Biochemist: We have a target, bacterial ribosome-recycling factor, which helps split ribosomes after translation ends, and a 68-residue minibinder to improve.
Target sequence: MEDLKEVRDRMEKAMAALTGDLTSFRTGRATPSLVENIIVPAYGGTQRLKVVELGTINVNDPHTVTIAPWDPSVIGEIRKGILEANIGLTPVIDNELIRIAVPELTTEQRQQFVKLLGSKLESSRVSIRQIRQDHMHEIKKAFDNKELSEEERDRAEADLQKLTDEMIKKIDELGDKKETELMTI
Starting binder sequence: SEEERAELQELLERLIKADTPEETEAVAAEFQERFGSGDATARAMSEAGFELYEIQAVRFAMESLDRQ

Folding the sequences together gives this model.
Amino acid sequence: MEDLKEVRDRMEKAMAALTGDLTSFRTGRATPSLVENIIVPAYGGTQRLKVVELGTINVNDPHTVTIAPWDPSVIGEIRKGILEANIGLTPVIDNELIRIAVPELTTEQRQQFVKLLGSKLESSRVSIRQIRQDHMHEIKKAFDNKELSEEERDRAEADLQKLTDEMIKKIDELGDKKETELMTI
Amino acid sequence: SEEERAELQELLERLIKADTPEETEAVAAEFQERFGSGDATARAMSEAGFELYEIQAVRFAMESLDRQ
Repeated sequence: MEDLKEVRDRMEKAMAALTGDLTSFRTGRATPSLVENIIVPAYGGTQRLKVVELGTINVNDPHTVTIAPWDPSVIGEIRKGILEANIGLTPVIDNELIRIAVPELTTEQRQQFVKLLGSKLESSRVSIRQIRQDHMHEIKKAFDNKELSEEERDRAEADLQKLTDEMIKKIDELGDKKETELMTI
Repeated sequence: SEEERAELQELLERLIKADTPEETEAVAAEFQERFGSGDATARAMSEAGFELYEIQAVRFAMESLDRQ
């Protein structure tokens, strides 16, 4: 029973890694998320703040992000911070605003991203199945060593399969959501 | 440099053509070996003039390696 809690923890860590990877993966559509969490060394480097903390982020159309700094004196530092994030954005200062053009993805490019997404999802599924396999081995050892009854073994195996199915379903749902996002823009 | 751009372009083309998770991971490992972390690789690609979507694709492929 303590092993199943440990198995859930391992599987949830794998899920958190996948979720983090998918969240950091940005589409070709202009959204505040492209820049909002970029850390900027502001005020001569005395404060490290997110772009969202330094100004208003607006998306007036699907191809442009603008940032209106609360404090105009840091506009150059914001631009520099976005450039140094090395994400392929070219911010331009225009009349006290920062403008960032976001190139539109072609259908072919969207399909390429969907293919990469599929590979990431399958790698995650393999990780979940490997964790299940490792724990199935431990259940068998405990049963063979008389540490589990036949009923305890059967329950442990059933609980492990249910947990595995839950995790695979979550992976599928994350993938469907992300694929829909990639193809809708 | 032109040599670095050519190496990055070759690896990118292999990444795009990869059909299995194993092929994708192998190409990501080559990026890491030659250019370092995902951040270092992204910087090299940005300096070499690669487009946003190309850099994003490589960073996505490399994310699991960066955690190691």
Where does the binder sit?

Structural biologist: On a helical face of the target, around Asp21 to Phe25 and Gln109 to Ser123, plus the loop at Asn86 to Leu89. The binder's fourth helix supplies most of the contacts, with Phe60 among Leu22, Phe25, Leu116 and Leu117. Near its first loop, Asp19 forms a salt bridge with the target's Lys115. Structures and outcomes here are all computed, not measured: a model scores each predicted interface, so real binding remains unknown.

Biochemist: The first step is Phe60 to Leu, in the fourth helix. Is it predicted to strengthen binding to the target?

Structural biologist: No, predicted binding gets much weaker, and the parent stays as it is. Phe60 touches Asp21, Leu22, Phe25, Leu116, Leu117 and Lys120, and its backbone hydrogen-bonds to Lys120. With Leu60 the model settles on no reliable placement, so there are no new contacts to compare. Losing the broad aromatic ring is a likely reason.

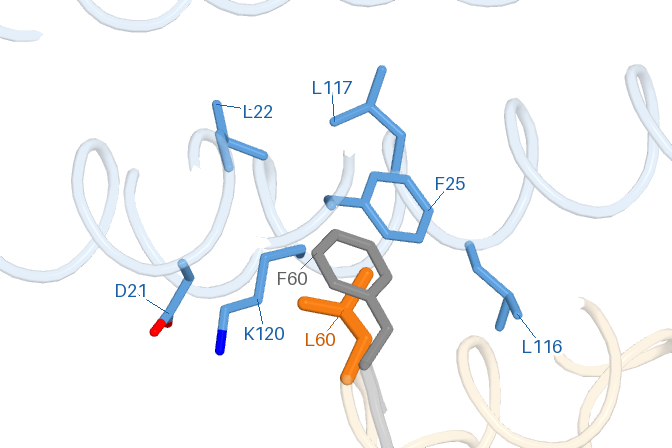
Phe60 to Leu in close-up, with the old side chain gray, the new one orange, and target residues including Leu22, Phe25 and Leu116 blue. Dashes in these pictures mark polar contacts in a single prediction; the discussion ignores those that don't recur across predictions.

Biochemist: Next is Glu63 to Gln, one turn further along that helix. Does the model expect a less effective binder?

Structural biologist: No, a more effective one, so Gln63 enters the parent. Glu63 hydrogen-bonds to the target's Ser24 but lies close to Asp21, another negative charge. Gln63 keeps the Ser24 bond and adds hydrogen bonds to Lys120 and the backbone of Asp21. Relief from the repulsion probably helps.

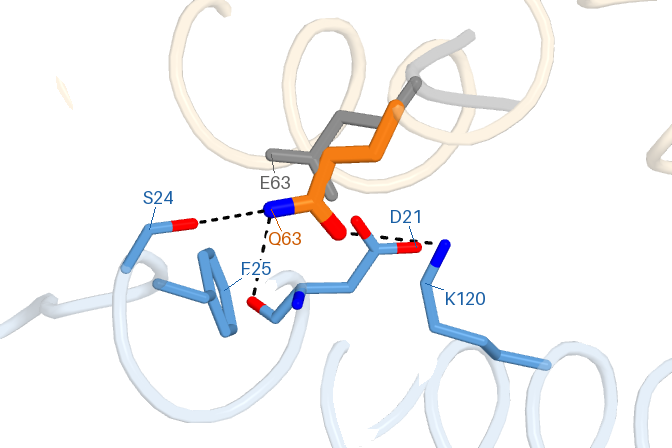
Glu63 to Gln, with target residues Asp21, Ser24, Phe25 and Lys120.

Biochemist: Now three substitutions together: Thr20 to Ser in the first loop, Ser46 to Thr in the third helix, and Gln63 to Ser. Is this variant predicted to be better, worse or the same as the parent?

Structural biologist: About the same, so none is kept. Ser20, like Thr20, only grazes the target's Ser119. Residue 46 trades Asn86 for Ala85 and Ile87. Ser63 hydrogen-bonds to Asp21 and Lys120 but loses the bond to Ser24. Ser63 is uncharged too, so it may also avoid repelling Asp21, though the step can't separate the three effects.

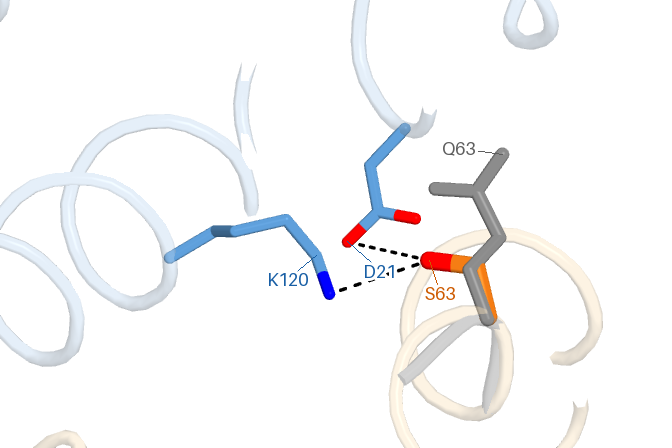
Gln63 to Ser, with the old binder laid onto the new pose and target residues Asp21 and Lys120 shown.

Biochemist: Pro21 to Asn, at the start of the second helix. Is predicted binding impaired?

Structural biologist: No, it's essentially preserved, and the parent keeps Pro21. The proline rests against the target's Ser119 and Glu122. Asn21 gives up Glu122 but gains a hydrogen bond to Ser119. That polar gain may offset the lost contact.

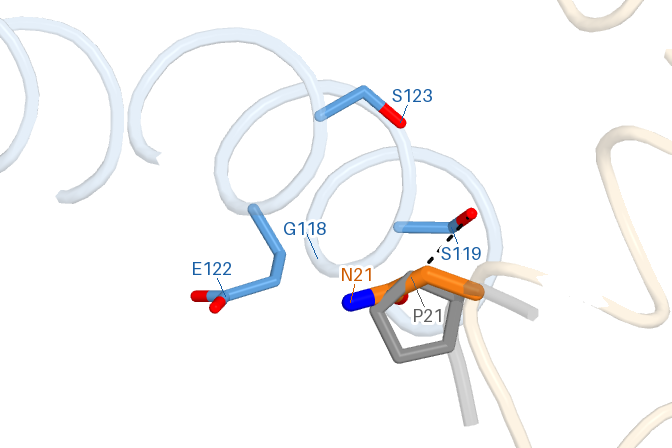
Pro21 to Asn, with target residues Gly118, Ser119, Glu122 and Ser123.

Biochemist: Ala57 to Phe, in the fourth helix. Should this strengthen binding?

Structural biologist: Yes, by the model's estimate it does, and Phe57 joins the parent. Ala57 reaches only the target's Phe113, whereas Phe57 covers Gln112, Phe113 and Leu116. The likely gain is the extra nonpolar surface against this patch.

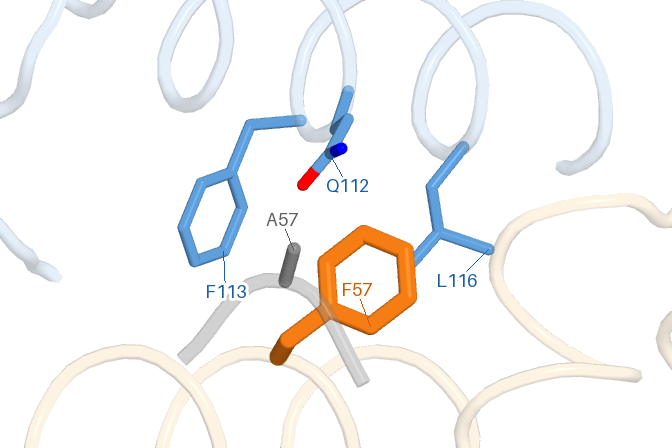
Ala57 to Phe, with target residues Gln112, Phe113 and Leu116.

Biochemist: Glu25 to Asp, in the second helix. Is the binder predicted to become less effective?

Structural biologist: No, about equally effective, and Glu25 stays in the parent. Glu25 hydrogen-bonds to the target's Ser123, while the shorter Asp25 hardly reaches it. That bond seems to contribute little.

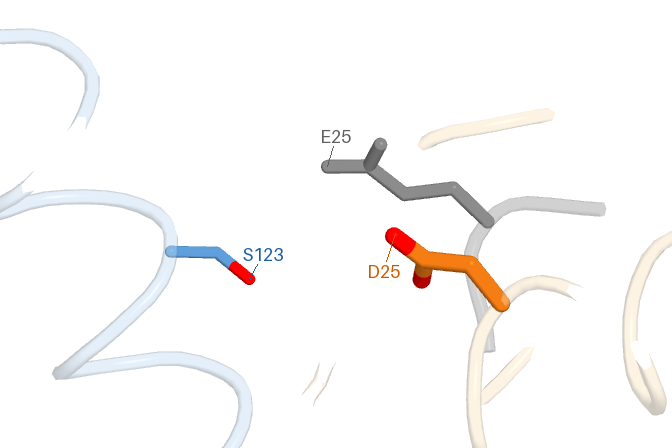
Glu25 to Asp, with target residue Ser123.

Biochemist: Gln56 to Glu, next to Phe57. Better, worse or the same, by prediction?

Structural biologist: About the same, so Gln56 remains. Gln56 hydrogen-bonds to the target's Thr27. Glu56 still touches Thr27 but swaps that bond for a salt bridge with Arg26. One polar interaction may simply be replacing another.

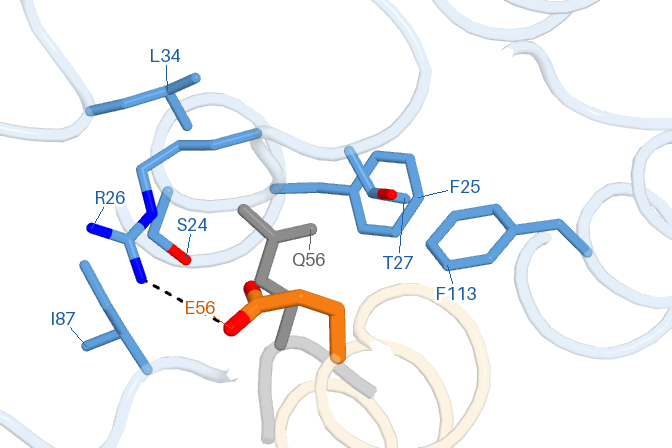
Gln56 to Glu, with target residues including Arg26, Thr27 and Ile87.

Biochemist: Another triple: Ala18 to Glu in the first loop, with Phe57 to Met and Phe60 to Thr in the fourth helix. Is predicted binding impaired?

Structural biologist: Yes, it's impaired, and all three are dropped. Glu18 loses the backbone hydrogen bond that residue 18 makes to the target's Lys115. Met57 no longer touches Leu116. Thr60 keeps its backbone bond to Lys120 but loses Leu22, Phe113 and Leu117. Reduced nonpolar contact may be part of the cause, but the blame can't be divided.

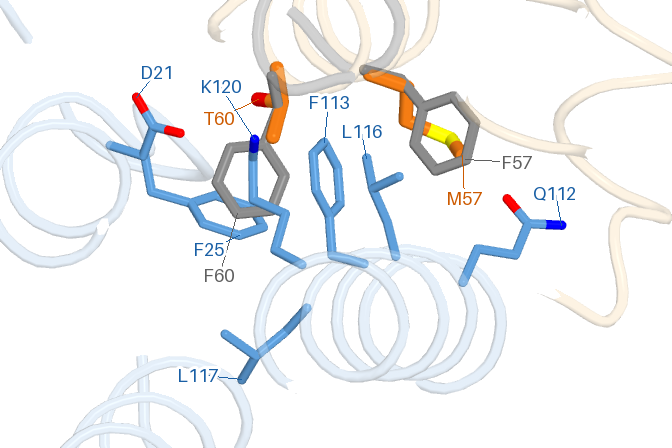
Phe60 to Thr and Phe57 to Met, with target residues including Phe25, Phe113, Leu116 and Lys120.

Biochemist: Three more: Thr24 to Val and Glu25 to Asp in the second helix, and Gly38 to Ala in the third. Do they strengthen predicted binding together?

Structural biologist: Yes, they do, and all three enter the parent. Val24 now rests on the target's Leu116, which Thr24 only brushed. Asp25 has no steady contact, and residue 38 has none before or after. Val24's nonpolar match to Leu116 is a plausible contributor. Asp25 made little difference in the earlier parent, but nothing here isolates Val24 or Ala38.

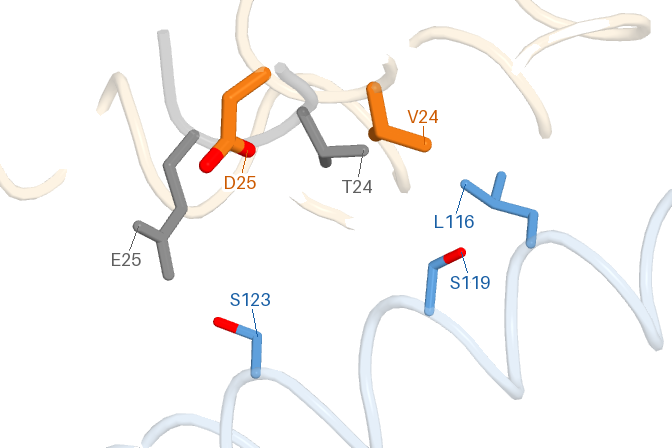
Thr24 to Val and Glu25 to Asp, with target residues Leu116, Ser119 and Ser123.

Biochemist: Ala18 to Asp, in the first loop. Is the new binder predicted to be less effective?

Structural biologist: Yes, less effective, so Ala18 stays. Asp18 keeps the backbone hydrogen bond to the target's Lys115. Further away, Tyr53 loses Phe25 and its bond to the backbone of Gln109, and Leu52 loses Thr27. Why a loop change would do that isn't clear from the contacts.

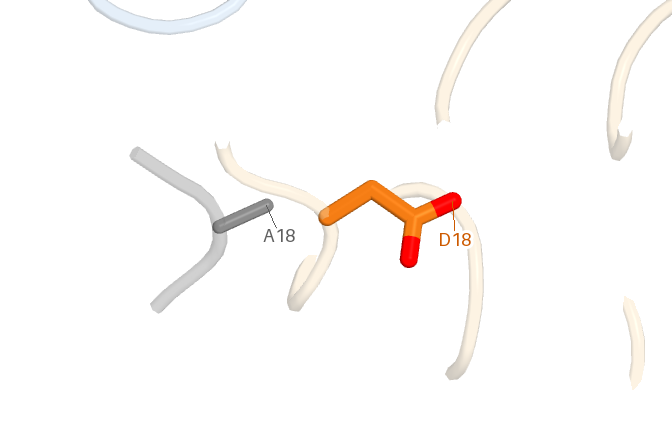
Ala18 to Asp, where no target residue is close enough to be drawn.

Biochemist: Phe57 to Val. Is that better, worse or the same as the parent in the model?

Structural biologist: About the same, and Phe57 is retained. Val57 gives up Gln112, Phe113 and Leu116 on the target but touches Phe25. Gln63 also regains its hydrogen bond to the backbone of Asp21. These gains may offset the smaller side chain's losses.

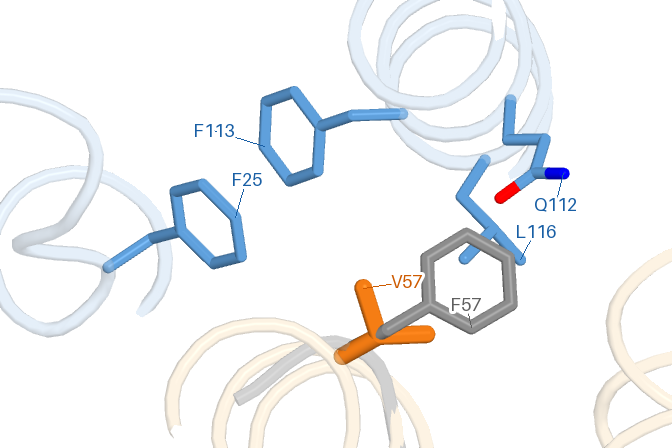
Phe57 to Val, with target residues Phe25, Gln112, Phe113 and Leu116.

Biochemist: Tyr53 to Leu, Gln56 to Arg and Arg67 to Phe, all in the fourth helix. Is predicted binding impaired?

Structural biologist: Yes, severely, and the parent is unchanged. Tyr53 touches the target's Phe25, Leu105 and Gln109, and hydrogen-bonds to Gln112 and the backbone of Gln109. Leu53 has neither bond. Arg56 exchanges a bond to the backbone of Ile87 for one to that of Arg26. Phe67 loses Arg67's salt bridge with Asp21. Lost polar contacts probably matter, but their shares are unknown.

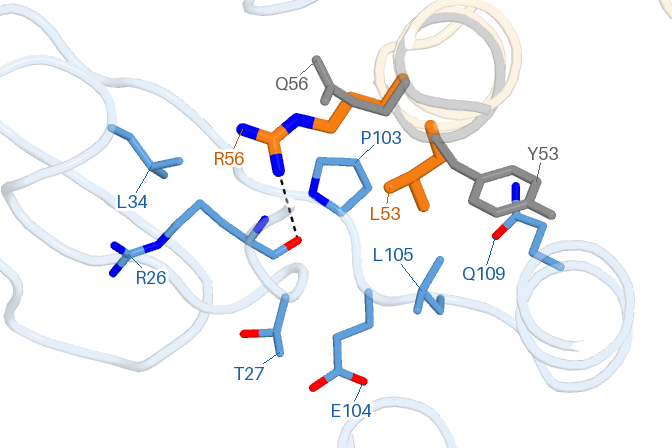
Tyr53 to Leu and Gln56 to Arg, with target residues including Arg26, Leu105 and Gln109.

Biochemist: Pro21 to Arg, at the start of the second helix. Does it strengthen predicted binding?

Structural biologist: No, binding stays about the same, and Pro21 remains. Arg21 keeps contact with the target's Glu122 and trades Ser119 for Ser123. No salt bridge to Glu122 appears, which may be why the added charge brings no gain.

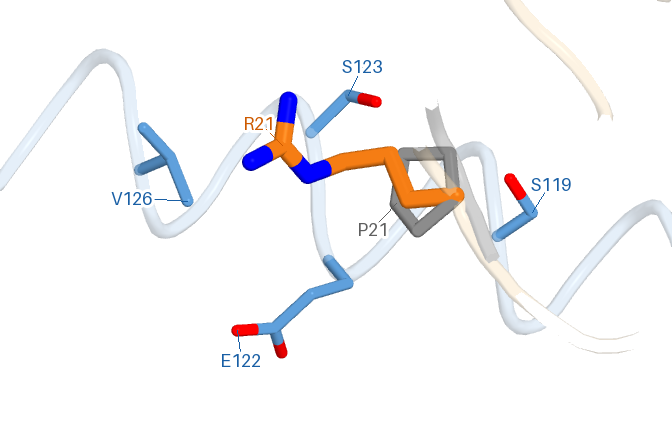
Pro21 to Arg, with target residues Ser119, Glu122, Ser123 and Val126.

Biochemist: Asp39 to Gln, in the third helix. Does the model call the binder less effective?

Structural biologist: No, equally effective, and Asp39 stays. Neither side chain has a steady contact with the target, which fits the small effect.

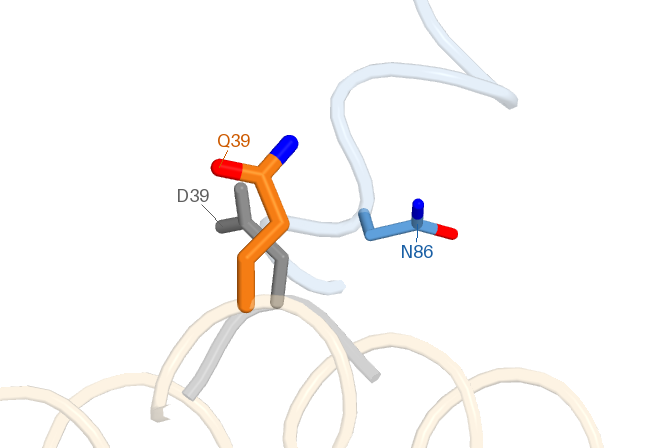
Asp39 to Gln, with target residue Asn86.

Biochemist: Glu51 to Tyr, in the loop before the fourth helix, with Ile55 to Val and Gln56 to Leu inside it. Better, worse or the same, as predicted?

Structural biologist: Much worse, so none is adopted. Residue 51 touches nothing on the target before or after. Val55 loses Ile55's contact with Gly88. Leu56 gains Thr27 but loses Phe25 and the hydrogen bond to the backbone of Ile87. Leucine can't replace that side-chain bond, a possible factor, though the three changes remain entangled.

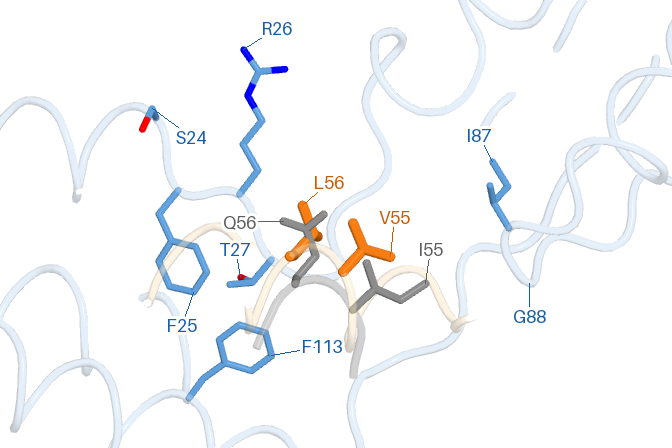
Gln56 to Leu and Ile55 to Val, with target residues including Phe25, Thr27, Ile87 and Gly88.

Biochemist: Which design is best overall?

Structural biologist: The parent carrying Val24, Asp25, Ala38, Phe57 and Gln63. It is predicted to bind far better than the starting design.
Final binder sequence: SEEERAELQELLERLIKADTPEEVDAVAAEFQERFGSADATARAMSEAGFELYEIQFVRFAMQSLDRQ

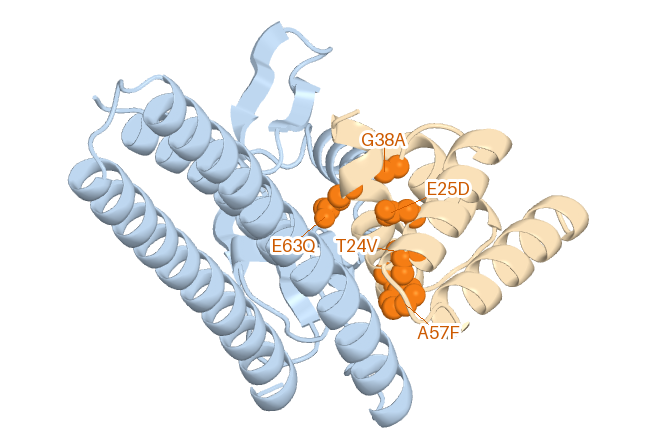
The whole final complex, with the target pale blue, the binder pale orange, and the side chains that differ from the start shown as orange spheres.

Biochemist: So what does this target want from a binder?

Structural biologist: The predictions favor a fourth helix that carries the interface. Keep Phe at 60, against Leu22, Phe25, Leu116 and Leu117: Leu alone is far worse, and Thr appears in a losing combination. At 57, Phe improves on Ala, and Val does about as well as Phe, so nonpolar bulk matters more clearly than an aromatic ring. At 63, near Asp21, choose an uncharged polar residue: Gln beats Glu, and Ser looks tolerable within a triple.

Keep Tyr53, Ile55 and Arg67 as a precaution, since they were changed only in groups that did much worse. Position 56 accepts Gln or Glu, while Arg and Leu appear only in those poor groups. In the first loop, keep Ala18: Asp is worse alone, and Glu is in a losing group. Val24 against Leu116 is promising but unproven by itself. Positions 21, 25 and 39 tolerate the single changes tried, so they offer less leverage. Above all, avoid shrinking Phe60 or placing a negative charge beside Asp21.